The target is a FlgD/Vpr Ig-like domain-containing protein. Its site spans several strands and their neighbouring loops, including the N-terminal segment, and the binder is an antibody Fv.

Target sequence: MSGRGLRYYLGYPEPNPSRGKVMVEYSVPEDVKVRLGVYDVAGRRVRDLVSGRVKAGIHRLEWDRRDVRGRLLPSGVYFLRLEAGEFRKTRKLLLLGR

Starting design: VH: QVQLQESGPGLVKPSETLSLTCTVSGGSISRGGQYWGWIRQPPGKGLEWIGSINHLGIDFYNPSLKSRVTISVDTSKNQFSLKMNSMTAADTAVYYCARIRATVYYSPGQPATFYIDYWGQGTLVTVSS VL: QSALTQPPSVSGAPGQRVAISCTGSSANSGDLYGFHWYQQLPRTAPKLLIYGNDKRPSGVPDRFSGSQSGTSASLVITGLQPEDEADYFCQSTYRSTAALVFGTGTKVTVL

All structures and binding changes come from a computational model that assesses predicted interfaces, and none is measured. Numbering is sequential along each chain. Binder residues are marked heavy or light; unmarked residues belong to the target.

The first variant is light A98Y, at a CDR-L3 alanine that grazes target L6. If this mutation is made, binding is likely to be poorer than at the start. The tyrosine packs against L6, G57 and I58 and hydrogen-bonds to the I58 backbone, but light R95 loses its packing against K55. The ring may disturb its own loop.

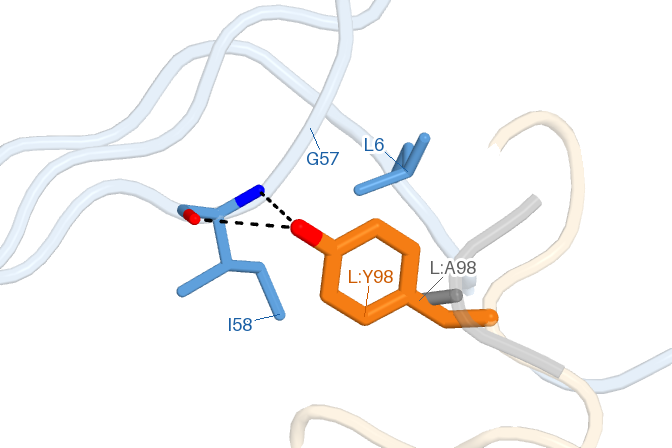
Light A98Y with target L6, G57 and I58, showing the old side chain in gray, the new in orange and the target in blue. In every panel, a dashed line is a polar contact in that particular model; a bond that most other predictions lack is treated as absent in the text.

In heavy V104Y + heavy G109Y + light R95K + light S96F, the original residues touch R60, the K55 backbone, K55 and, faintly, L6, respectively. Predicted affinity falls. The tyrosines reach L61 and the stretch around V50, and the phenylalanine meets A56, while the lysine leaves K55. These broader contacts do not explain the loss.

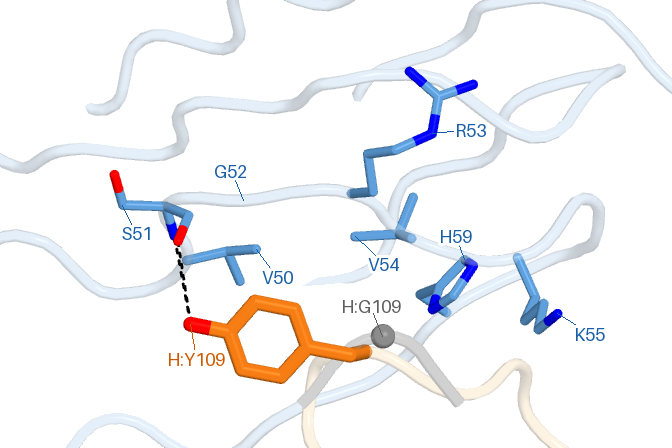
Heavy G109Y with target V50 through K55 and H59.

Heavy Q110W + light T97Y replaces a glutamine whose backbone bonds to H59 and a threonine that skims L6. The modelled complex seems just as tightly bound. Tryptophan adds packing against K55, but the backbone bond persists, suggesting that the side chain matters little.

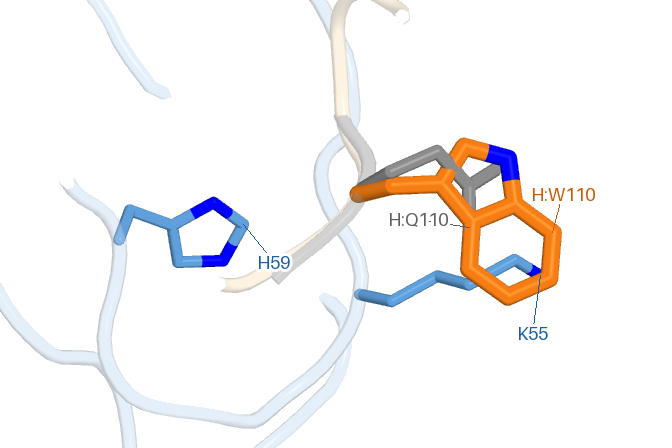
Heavy Q110W with target K55 and H59.

Heavy L56K + heavy G57L alters a CDR-H2 leucine lying against Y12 and a glycine with no stable contact. Swapping these in is expected to leave a weaker binder. Lysine still meets Y12, and leucine only brushes R4. A positive charge may be unwelcome near target R91, although neither mutation is tested alone.

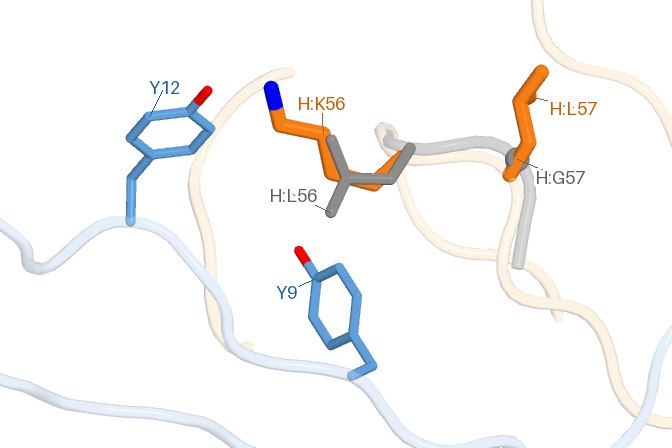
Heavy L56K + heavy G57L with target Y9 and Y12.

Heavy Y105T replaces a CDR-H3 tyrosine that scarcely reaches R60. If it is made, binding is likely to be better. Threonine hydrogen-bonds to the R60 backbone through both its backbone and its hydroxyl. Small and beta-branched, it probably suits close pairing with a target strand. This becomes the best design so far.

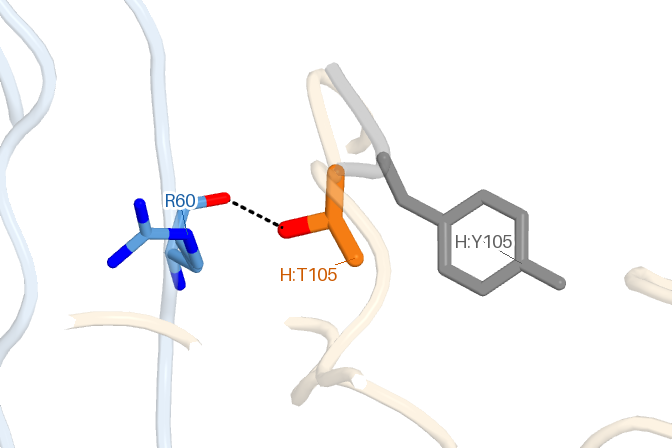
Heavy Y105T with target R60.

On that background, heavy L56E changes the leucine beside Y12. Predicted affinity stays about where it was, and the mutation is not kept. Glutamate hydrogen-bonds to Y9 and forms a salt bridge with R91. Lost bonds from heavy G32 to E14 and heavy Y35 to Y9 may offset these gains.

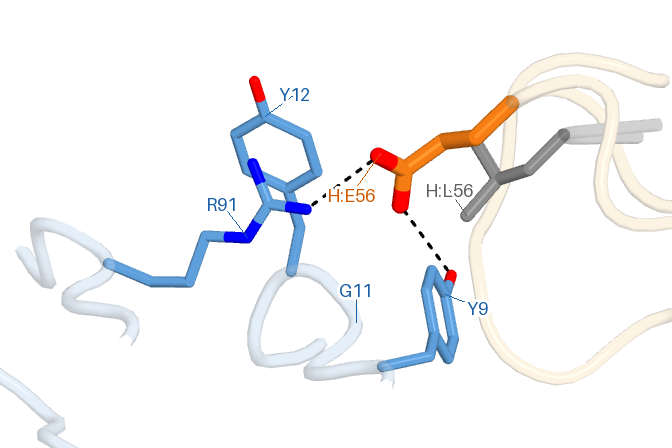
Heavy L56E with target Y9, G11, Y12 and R91.

Heavy G33E + heavy A112L changes residues whose backbones bond to E25 and I58. The modelled complex seems more loosely bound. Leucine keeps its bond and adds packing, but the glutamate's backbone switches to R60, and heavy G32 loses its bond to E14. CDR-H1 may need the flexibility of this glycine.

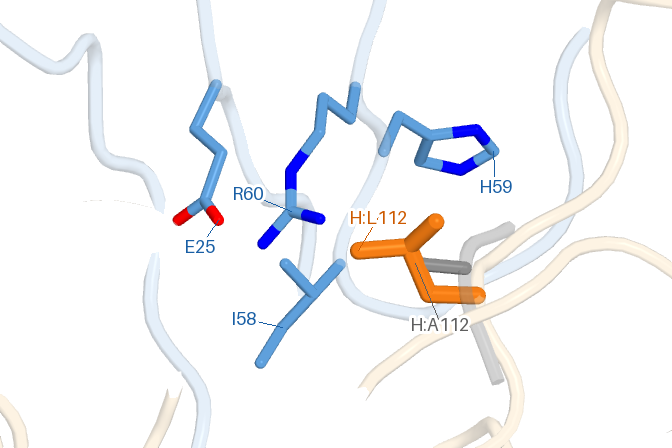
Heavy A112L with target E25, I58, H59 and R60.

Heavy P111G + light R95V removes a proline resting on G57 and H59 and an arginine against K55. The swap is predicted to leave an equally good binder. Both replacements make only glancing contacts. Relief of repulsion between the arginine and K55 may balance the lost packing.

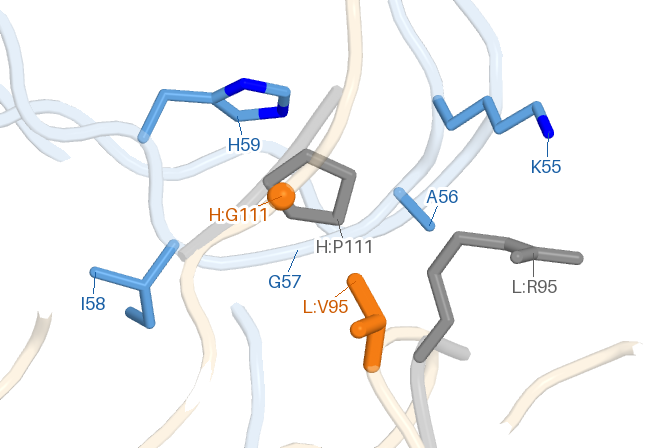
Heavy P111G + light R95V with target K55 through H59.

Heavy G32L + heavy A102W enlarges a glycine bonded to E14 and an alanine grazing E25 and R60. If both are made, binding is likely to be far poorer. The complex cannot be modelled reliably, so crowding is only a guess at the cause.

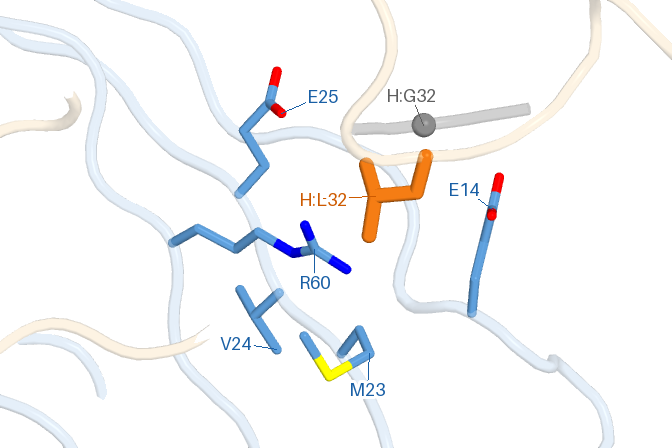
Heavy G32L with target E14, M23, V24, E25 and R60.

Heavy G57F + heavy Y106F changes residues that now only brush R7 and E62. Predicted affinity holds about level. The first phenylalanine skims S2 and the second has no lasting contact, suggesting that both are peripheral.

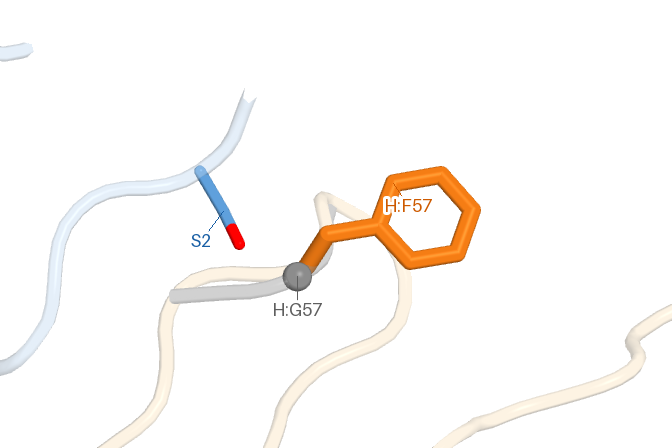
Heavy G57F with target S2.

In heavy G32E + heavy F60W + heavy Y61N + light T97E, the glycine bonds to E14, the phenylalanine covers G5, L6 and I58, the tyrosine meets R4 and the threonine skims L6. The modelled complex seems looser. Heavy E32 sits near target E25, and heavy D59 loses its backbone bond to G5. Both the like charges and the lost bond could contribute.

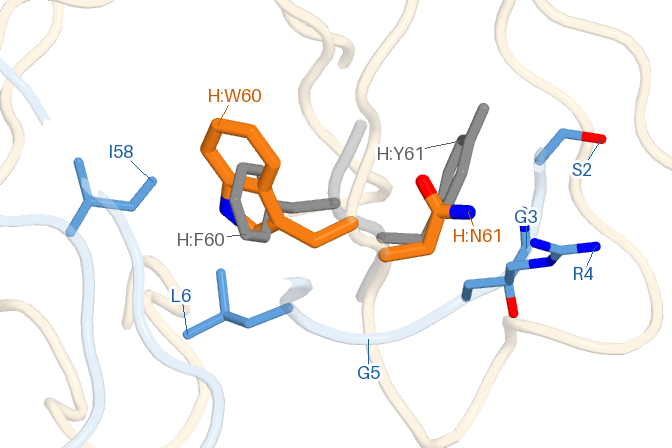
Heavy F60W + heavy Y61N with target S2 through L6 and I58.

Heavy G32H + heavy F60Q + heavy Y61F + heavy V104I revisits those three heavy positions and adds a valine lying against M23 and L61. This swap is expected to leave a weaker binder. Histidine gains contacts with G11 and Y12, but glutamine gives up the packing on G5, L6 and I58, a plausible cost.

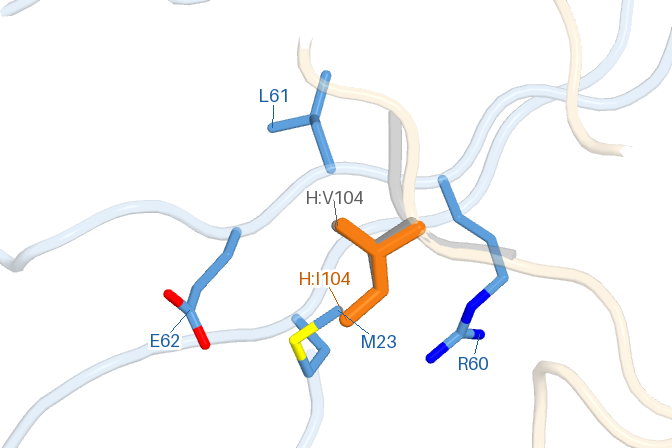
Heavy V104I with target M23, R60, L61 and E62.

Heavy I58L + heavy F60L changes an isoleucine against R7 and Y9 and the same phenylalanine. If both are made, binding is likely to improve. The leucines keep R7, Y9, G5 and L6 covered, while heavy N54 replaces heavy Y35 in bonding to Y9. CDR-H2 may settle more comfortably, though the credit cannot be divided. Both join the best design so far.

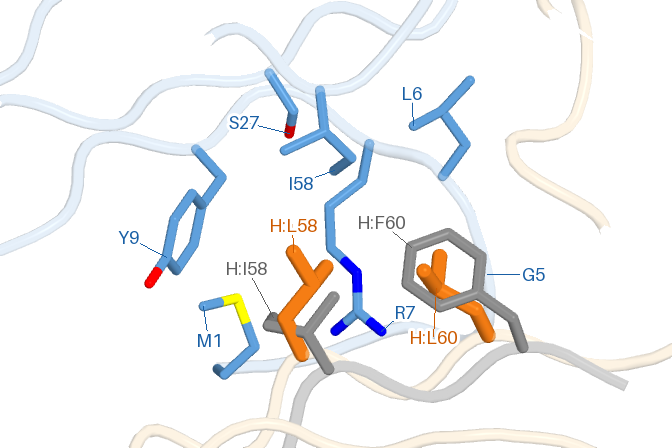
Heavy I58L + heavy F60L with target G5, L6, R7, Y9 and I58.

Heavy G33N + heavy L56V + heavy T105D + heavy G109S changes the leucine against Y9 and Y12 and three residues bonded to E25, R60 and K55. Predicted affinity falls. Asparagine bonds to E14 instead of E25, aspartate keeps only the backbone pairing with R60, and heavy N54 loses its bond to Y9. Several small disruptions may add up.

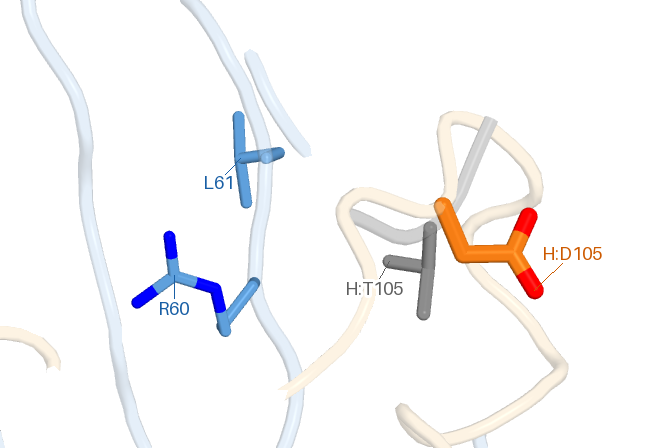
Heavy T105D with target R60 and L61.

In heavy R31K + heavy G57W + heavy F114W + light A98G, the phenylalanine lies against target I58, while the others graze E14, R7, L6 and I58. The modelled complex seems much more loosely bound. Heavy W114 still meets I58, but heavy G33 loses its bond to E25 and heavy V104 leaves L61. Two bulky rings may displace neighbouring loops.

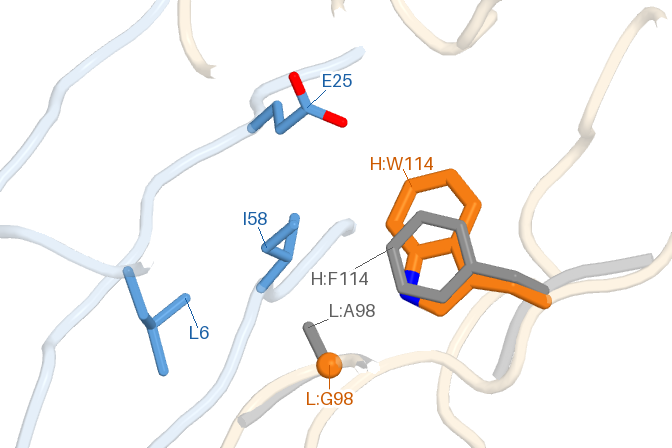
Heavy F114W + light A98G with target L6, E25 and I58.

Heavy R31N + heavy Y35S + heavy G109R + light T97S replaces a tyrosine bonded to E25, a glycine paired with K55, and two residues brushing E14 and L6. The swap is expected to leave a far weaker binder. The Fv shifts, heavy S35 loses contact, heavy R109 bonds to the S51 backbone, and heavy T105 no longer pairs with R60. Losing several anchors together is the likely cause.

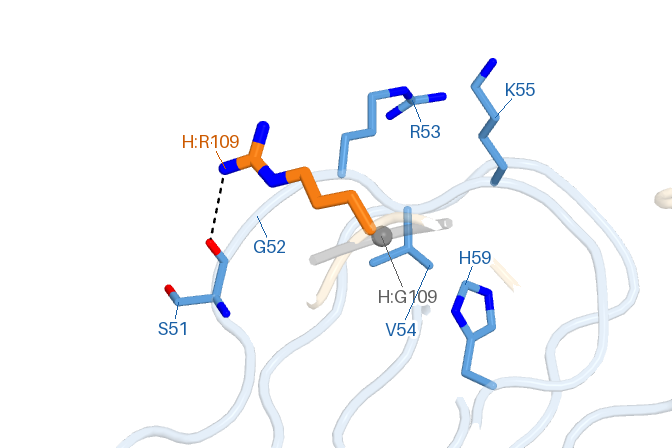
Heavy G109R with target S51 through K55 and H59.

Heavy G32L alone replaces the glycine whose backbone bonds to E14. If it is made, binding is likely to be poorer. Leucine keeps that bond and packs against E14, M23, V24 and E25, so contacts do not explain the decline. The larger drop alongside heavy A102W, on an earlier background, suggests that the tryptophan adds its own penalty.

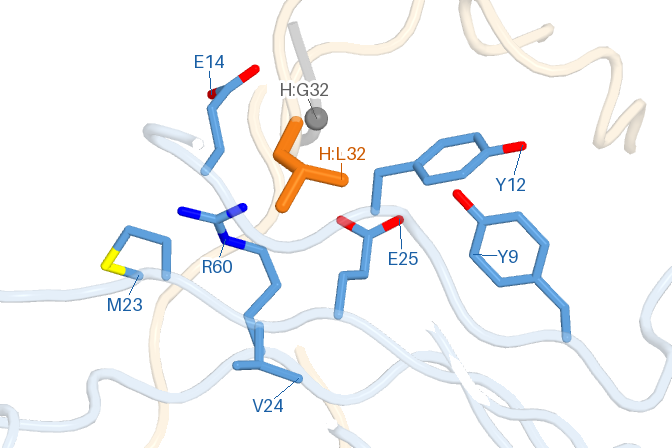
Heavy G32L with target E14, M23, V24 and E25.

In heavy G32I + heavy H55Y + heavy L56E + heavy F114L, the glycine and histidine touch E14, the leucine meets Y9 and Y12, and the phenylalanine meets I58. Predicted affinity rises, and all four mutations are kept. Isoleucine packs against G11, E14 and M23, tyrosine grazes Y12, glutamate engages Y9 and R91, and leucine retains I58. Heavy R31 also forms a salt bridge with E14. Because heavy L56E alone is neutral on an earlier background, the gain probably depends on its companions or its new surroundings.

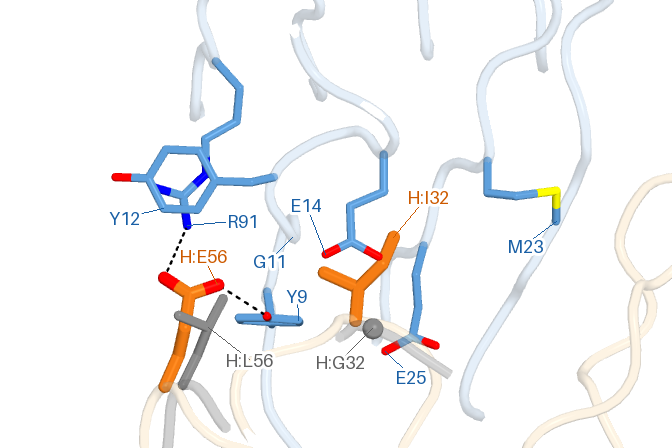
Heavy G32I + heavy L56E with target Y9, G11, Y12, E14, M23 and R91.

This variant is the best overall and is predicted to bind far better than the start. It carries G32I + H55Y + L56E + I58L + F60L + Y105T + F114L, all in the heavy chain.

Final design: VH: QVQLQESGPGLVKPSETLSLTCTVSGGSISRIGQYWGWIRQPPGKGLEWIGSINYEGLDLYNPSLKSRVTISVDTSKNQFSLKMNSMTAADTAVYYCARIRATVTYSPGQPATLYIDYWGQGTLVTVSS VL: QSALTQPPSVSGAPGQRVAISCTGSSANSGDLYGFHWYQQLPRTAPKLLIYGNDKRPSGVPDRFSGSQSGTSASLVITGLQPEDEADYFCQSTYRSTAALVFGTGTKVTVL

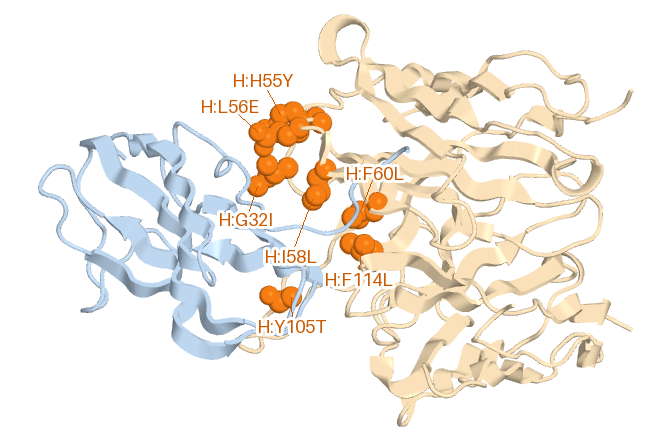
The final complex, with the target pale blue, the binder pale orange and the mutated side chains as orange spheres.

The predictions favor an interface carried by the heavy chain. In CDR-H3, heavy T105, heavy G109 and heavy A112 pair with the backbones of R60, K55 and I58, and the small, hydroxyl-bearing threonine is the only gain traced to a single mutation. Heavy G33 and heavy Y35 hold E25 through a backbone bond and an aromatic hydroxyl. In combination, the predictions also favor medium-sized aliphatic side chains at heavy 32, 58, 60 and 114, with an acid at heavy 56 facing R91 and an arginine at heavy 31 facing E14.

Shape matters, since leucine at heavy 32 is disfavored, as is tyrosine at light 98. With less certainty, the predictions argue against replacing heavy G33, heavy Y35 or heavy G109, placing an acid at heavy 32, making heavy 60 polar, or putting tryptophan at heavy 102 or 114. They favor well-fitted side chains that preserve backbone pairing over bulk that merely adds contact.